# Fitting a minibinder to holo-[acyl-carrier-protein] synthase

The target is holo-[acyl-carrier-protein] synthase from Alphaproteobacteria, the enzyme that attaches a phosphopantetheine arm to acyl carrier protein.

Target sequence: MILGIGTDIVNIDRIGKIYNKFPHRFAHRILSTQEEVIYGQFQNNEQKIRYLAKRFAAKEAFVKALGIGMGDISFRDISILNDARGKPYIKFAKTIEFNMELSISDEHDYAVAFVVLWA

The site is largely helical, with contributions from strands and loops. It mixes hydrophobic target residues, including I18, F26, F56 and F75, with charged ones, including D8, R25, R29 and E60.

The binder has 64 residues and starts as: RRRYRRLRIALGVEDPRFDKRLEALGVDVSDEEDIEIMVFFIKKITGTDKSDEELKALIRRILQ

In silico complex, binder last:
């Protein structure tokens, strides 16, 4: 049974603009502590910007899929990680009683994410 | 910050998920960099044509 669906599309250049203005503060507001460790390994600004754009889109999609339930949610409580095969997945700090599936795609100009919550 | 409902109404946003999406950003409205990030986020999710200064004034009035 599908409990929720969320999608979000993000203009990568728009992320680039806010990143260039507040590179440390913006990343801190979007990324979990675990994601910040991975993020800190990137040396190329384009890699950082694309990482942020994909995580922003995925977390927005997740929040939209949750709807108005589950109380207070912080982007920092959500980790978008990759398994050994490179598949992205959601790790969420709060206890949940549903399954989560995530797909992320990016192009030159955009990142898009799609989240399904199901039981 | 439950005051996001007042901000949503002031911006004419119909989607109540606005409140939770903005809350997820976790900004400190006493911090100027966080206010700038909130302005970016509001522009992205609403498409408003309000200026950055108009949005900052609205944020400070409603959320501070």

All structures and outcomes here come from computation, so they are plausible predictions that no experiment has checked. Each design makes one mutation in the reference, meaning the best binder so far.

## 1. A24->D

What happens when a small helix 2 residue gains a charge, as in A24->D? Computed binding goes down. The alanine rests against target S74 and F75 while its backbone hydrogen-bonds to those of target I73 and F75. With aspartate, the binder cannot be placed reliably, so we can only infer that this close approach leaves little room for a carboxylate.

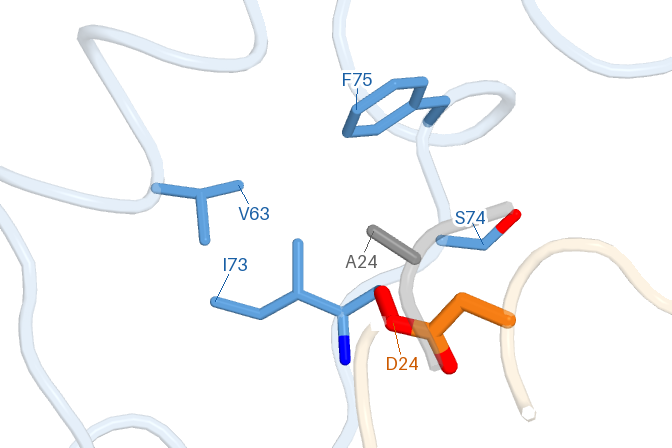
A24->D near target I73, S74 and F75, with the old side chain in gray, the new one in orange and target residues in blue. Here and below, any dashes link polar atoms that lie close in one sampled model; the description keeps to bonds found in a majority of the models.

## 2. D28->L

How does the binder's loop respond to the hydrophobic swap D28->L? The mutation is computed to be unfavorable. Both residues only graze target R29, but binder A24 loses contact with target S74, and binder K44 with target R14. The aspartate may matter more for the loop's shape than for direct contact.

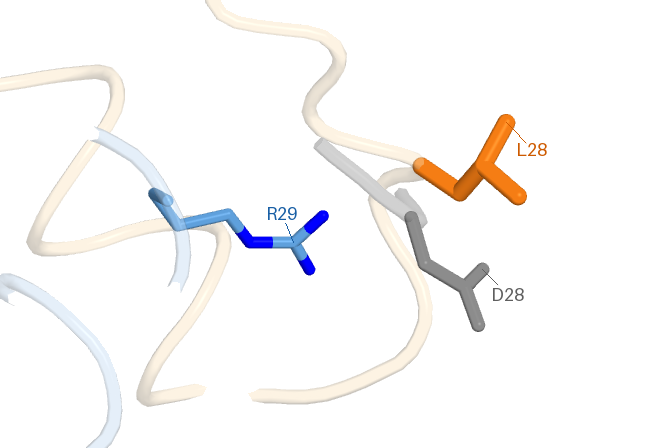
D28->L beside target R29.

## 3. R17->W

What does a large aromatic ring do in helix 2, with R17->W? Computed binding hardly moves. The hydrogen bond to the backbone of target K64 survives, while packing shifts from target G67 to K64. That bond evidently does not require arginine. The starting binder remains the reference.

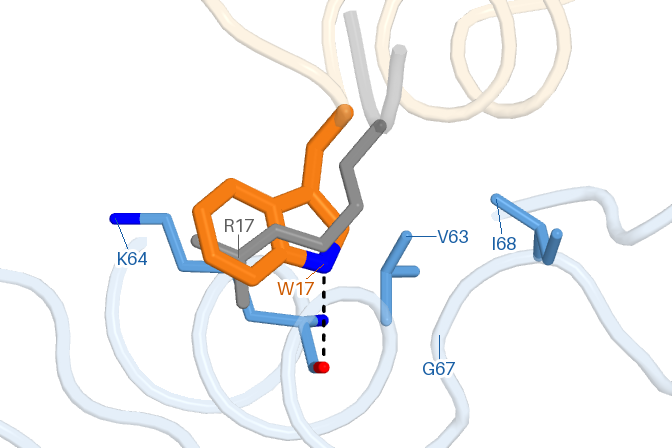
R17->W with target V63, K64, G67 and I68.

## 4. V27->A

Does trimming a loop residue, V27->A, make a difference? Computed binding goes up, and this design becomes the reference. Neither side chain does more than brush target R29. The new packing appears elsewhere: binder D31, F40 and K44 settle against target R25, F56 and V10, respectively. Perhaps the smaller residue lets the loop and helix 3 sit closer to the target.

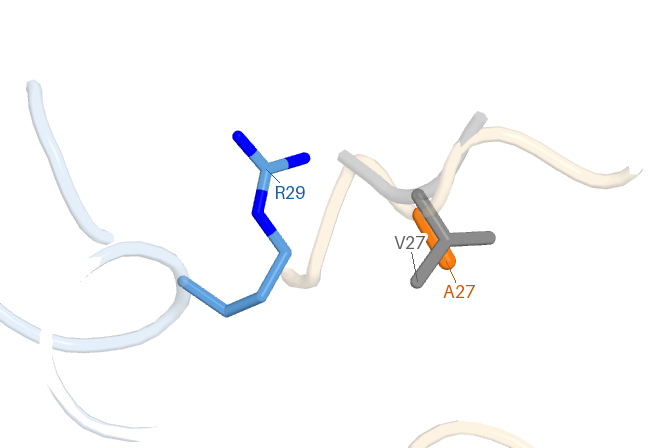
V27->A next to target R29.

## 5. K44->H

What follows when K44->H puts a ring in helix 3? The change is computed to be favorable and is carried forward. Lysine forms a salt bridge with target D8, hydrogen-bonds to the backbone of target I9, and lies against target V10, R14 and F56.

Histidine hydrogen-bonds to target D8 and keeps the V10 and F56 contacts, while binder R21 gains its own salt bridge to that aspartate. A compact polar ring plausibly suits a spot where acidic and hydrophobic surfaces meet.

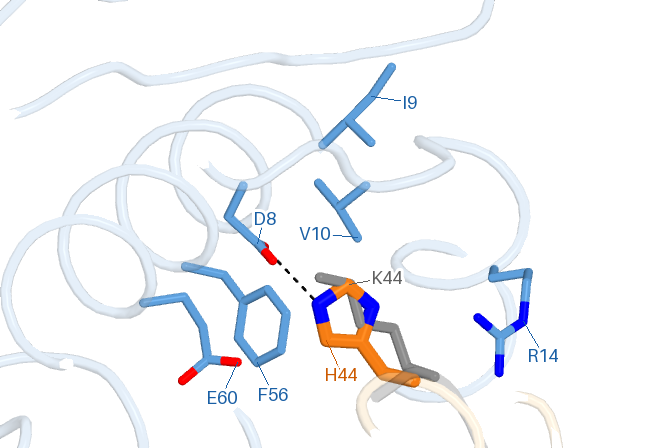
K44->H among target D8, I9, V10, R14 and F56.

## 6. D34->T

Earlier in helix 3, how does D34->T fare? Computed binding drops sharply. Aspartate forms salt bridges with target R25 and R29, whereas threonine offers only a hydrogen bond to R25. A neutral hydroxyl seems a poor substitute for a negative charge beside these arginines.

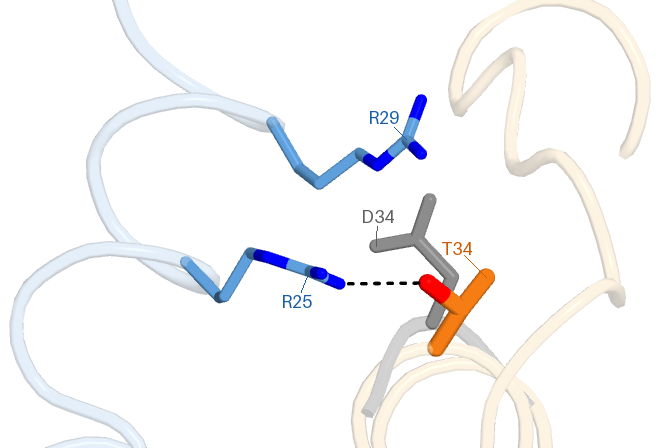
D34->T with target R25 and R29.

## 7. E33->Q

And if E33->Q removes the charge next door? Computed binding is essentially unchanged. Glutamine leans on target F22 just as glutamate does. There is no salt bridge to lose here, which probably explains the tolerance.

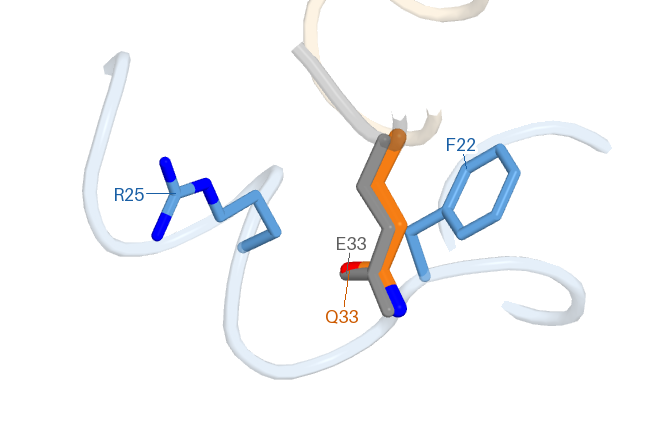
E33->Q near target F22 and R25.

## 8. E33->D

What about keeping that charge on a shorter side chain, with E33->D? This is computed to be about neutral, so the reference keeps glutamate. Aspartate retains target F22 and adds packing and a salt bridge with target R25. The extra bridge may be worth little because binder D31 and D34 already pair with that arginine.

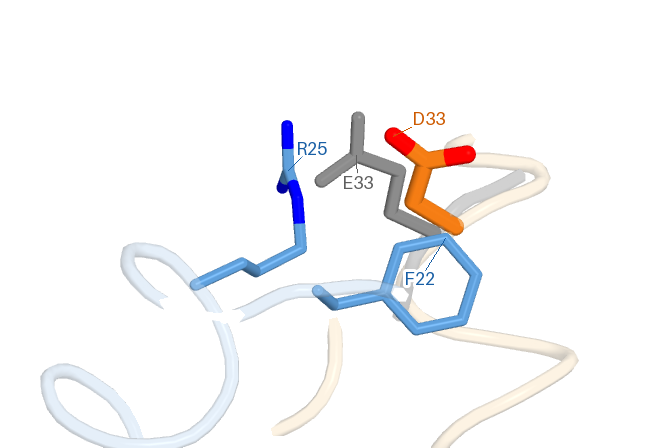
E33->D near target F22 and R25.

## 9. F40->L

How does F40->L, trading one hydrophobic residue for another in helix 3, turn out? It is computed to be strongly unfavorable. Phenylalanine spans target R14, I15, I18, F26 and F56, but leucine reaches only I18. Binder I37 also loses its contact with target I18. The broad, flat ring appears to fill a pocket that leucine cannot.

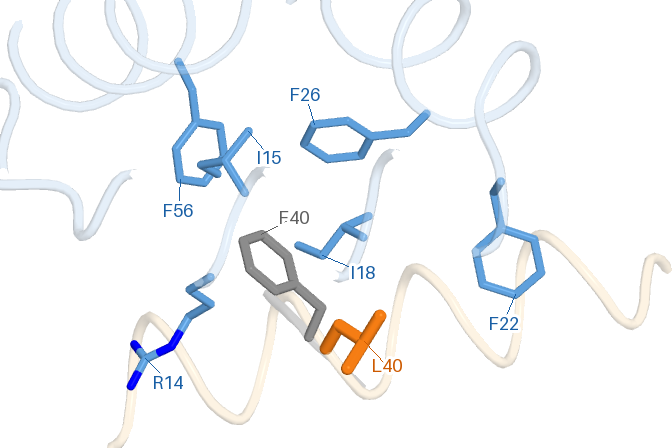
F40->L among target R14, I15, I18, F26 and F56.

## 10. R21->Q

Back in helix 2, what comes of R21->Q? Computed binding holds steady. Arginine forms salt bridges with target D8 and E60 but sits near the positive target K64. Glutamine hydrogen-bonds to target E60 and still touches K64. Lost attraction and relieved repulsion may roughly cancel.

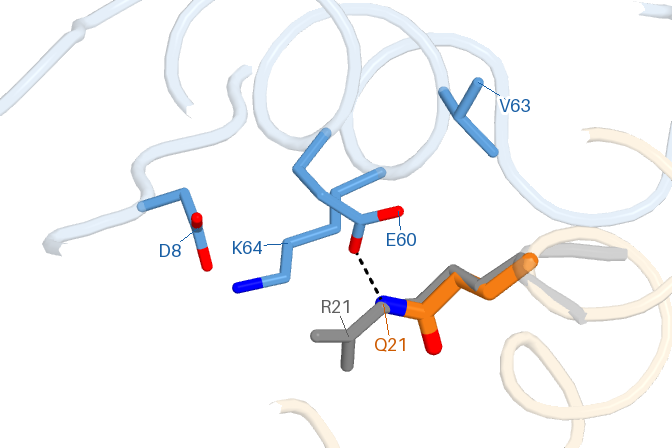
R21->Q with target D8, E60 and K64.

## 11. H44->E

What is the effect of an acid at binder position 44, H44->E? Computed binding falls steeply. Glutamate gains a salt bridge with target R14 and stays against target F56, but gives up the hydrogen bond to target D8 and the packing with V10. A negative charge near target D8 and E60 probably costs more than the new bridge returns.

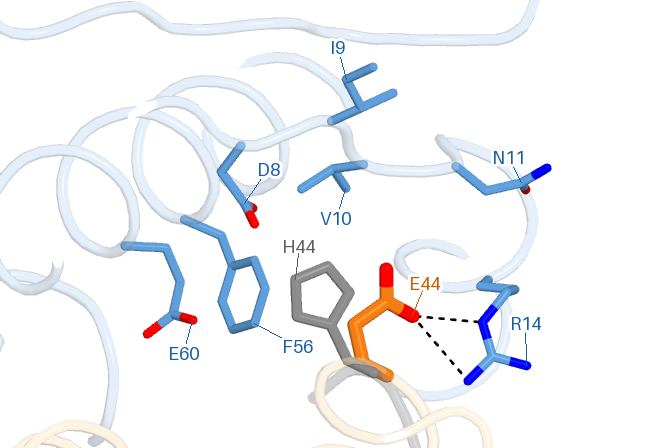
H44->E among target D8, V10, R14, F56 and E60.

## 12. E23->L

Where does E23->L, in helix 2, leave us? Computed binding stays about level. Glutamate lies against the similarly charged target D72, while leucine only skims target D72 and I73. Any relief from repulsion may be offset by lost packing, including that between binder K20 and target I68.

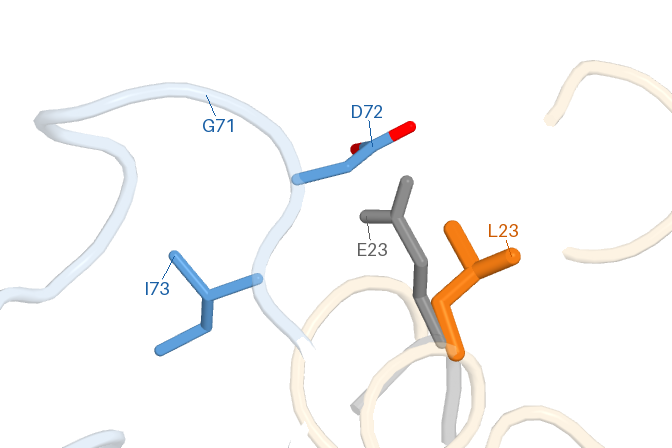
E23->L beside target G71, D72 and I73.

## 13. L25->F

How is extra bulk received at the end of helix 2, with L25->F? The computed effect on binding is negligible, and leucine stays. Phenylalanine keeps the contacts with target R29 and F75 and also reaches F56. However, binder F41 loses target F75, and binder R21 loses its bridge to target D8, so gains and losses seem to balance.

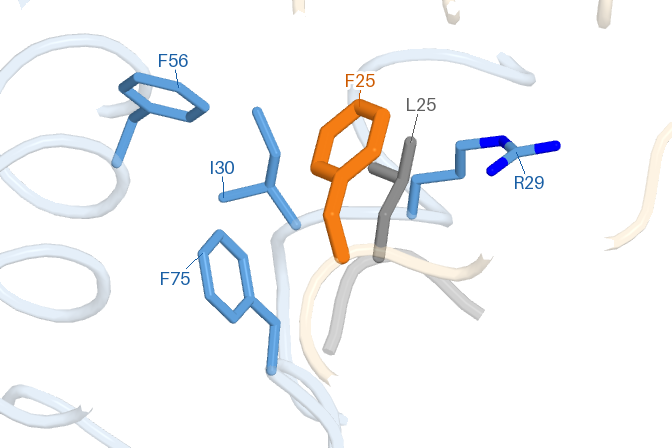
L25->F with target R29, I30, F56 and F75.

## 14. H44->T

What does a small polar side chain do in H44->T? It lowers computed binding. Threonine touches target R14 and F56 but lacks histidine's hydrogen bond to target D8 and its contact with V10. The bridge from binder R21 to target D8 disappears too. Threonine may simply be too short to do the ring's job.

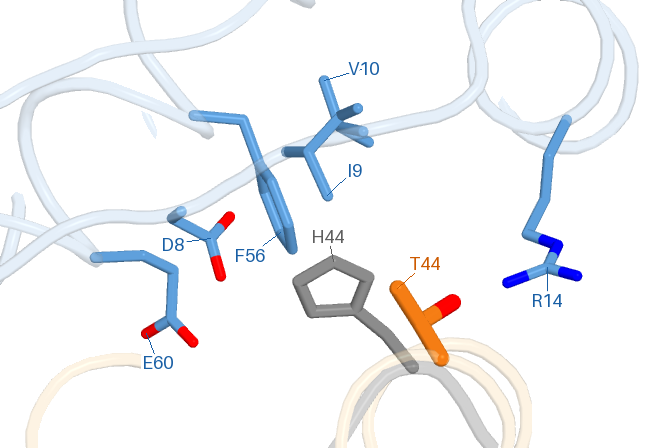
H44->T among target D8, V10, R14 and F56.

## 15. R21->H

How does histidine behave in helix 2, as R21->H? Computed binding is much the same, so arginine remains. Histidine replaces the salt bridges with a hydrogen bond to target E60 and nestles against target V63 and K64. Together with the glutamine design, this suggests that a polar partner for target E60 is enough here.

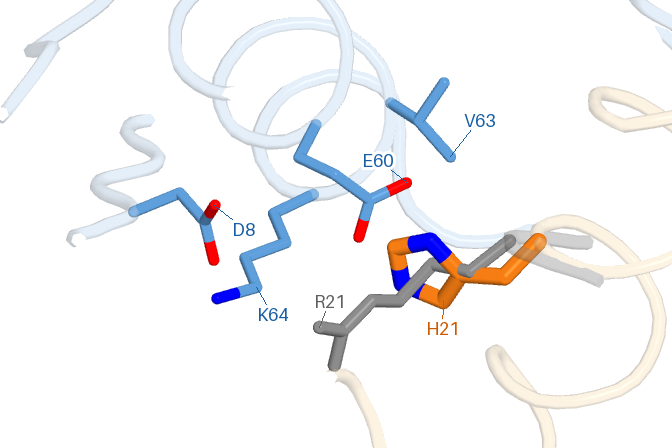
R21->H with target D8, E60, V63 and K64.

## 16. F40->Y

What difference does one hydroxyl make, in F40->Y? The mutation is computed to be unfavorable. Tyrosine meets the same target residues as phenylalanine, R14, I15, I18, F26 and F56, so the contacts do not explain the result. One possibility is the cost of stripping water from a hydroxyl in a mostly hydrophobic pocket.

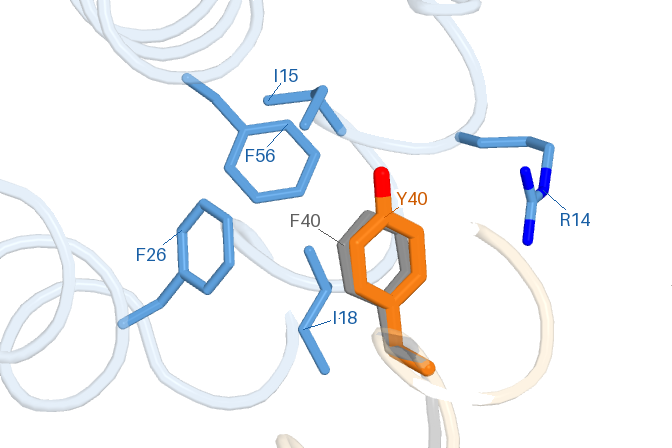
F40->Y among target R14, I15, I18, F26 and F56.

## 17. D28->E

And what of one extra methylene in the loop, D28->E? Computed binding goes down a long way. Where aspartate scarcely meets target R29, glutamate hydrogen-bonds to it through its own backbone. Packing shifts elsewhere, with some gains, but binder R17, K20 and F41 lose target K64, V63 and E60, respectively.

These changes do not clearly account for so large a drop. Since leucine also falls short, the loop may depend on aspartate's particular geometry.

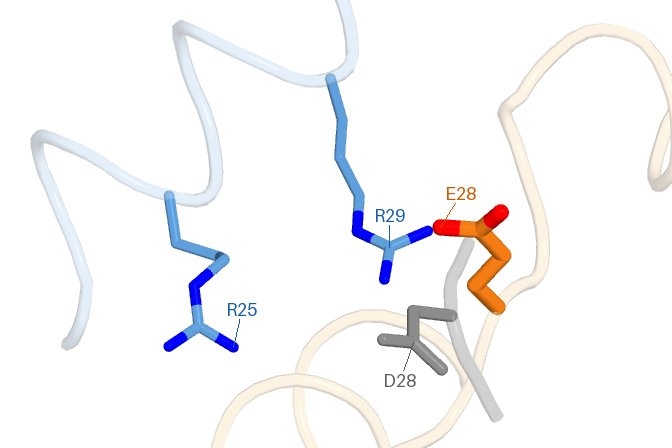
D28->E beside target R25 and R29.

## 18. F41->Q

What happens when F41->Q exchanges a ring for an amide in helix 3? Computed binding rises, giving us a new reference. Phenylalanine presses against target F56, F75 and the charged E60. Glutamine gives up that packing and hydrogen-bonds to target E60, while binder H44 gains packing with target D8 and E60. The carboxylate likely prefers a hydrogen-bond donor to a nonpolar neighbor.

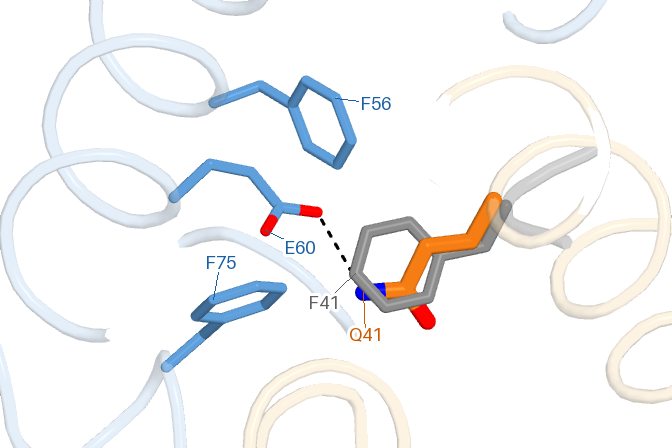
F41->Q with target F56, E60 and F75.

## 19. L25->T

How does a polar swap play out in helix 2, with L25->T? It is computed to be unfavorable and is not kept. Leucine rests on target F75, which threonine hardly reaches. Binder A24 also loses its backbone hydrogen bond to target I73 and its contact with S74. As phenylalanine is tolerated here, hydrophobic bulk probably helps seat this end of the helix.

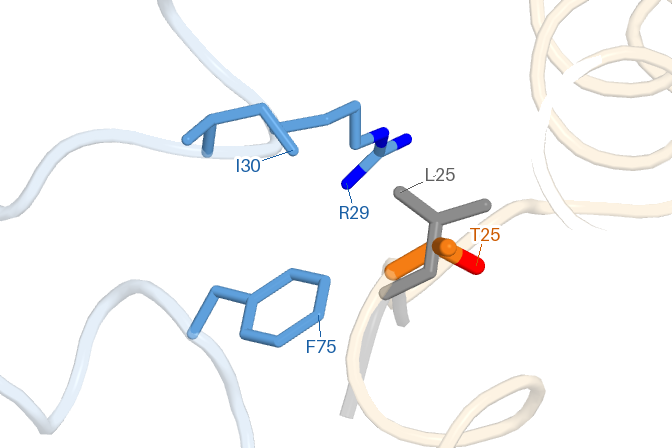
L25->T near target R29, I30 and F75.

## What the target wants

The best design is V27->A + F41->Q + K44->H, with computed binding far above that of the start and a confidently predicted interface.

Final sequence: RRRYRRLRIALGVEDPRFDKRLEALGADVSDEEDIEIMVFQIKHITGTDKSDEELKALIRRILQ

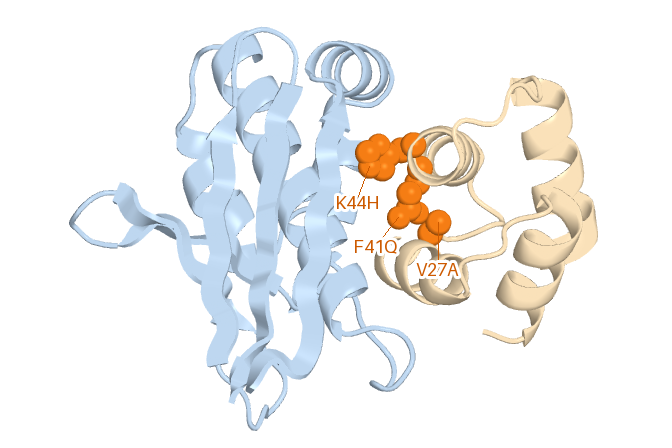
The final complex, with the target in pale blue, the binder in pale orange and the side chains of V27->A + F41->Q + K44->H as orange spheres.

On helix 3, the predictions favor phenylalanine at binder position 40, joining binder I37 against the hydrophobic patch around target I18 and F26. Beside target E60 and D8, they favor hydrogen-bonding partners: glutamine at binder position 41 and histidine at 44. Target R25 and R29 call for a negative charge, supplied by binder D34.

On helix 2, they favor alanine at position 24, where the two backbones meet, and a sizable hydrophobic residue at 25. In the binder's loop they favor alanine at 27 and aspartate at 28, although neither makes much direct contact. Binder positions 17, 21, 23 and 33 accept the substitutions tried with little computed effect.

The predictions argue against aspartate at binder position 24, threonine at 25, 34 or 44, leucine or glutamate at 28, leucine or tyrosine at 40, and glutamate at 44. Across this site, they reward side chains that match the local shape and chemistry more reliably than side chains that merely add contacts.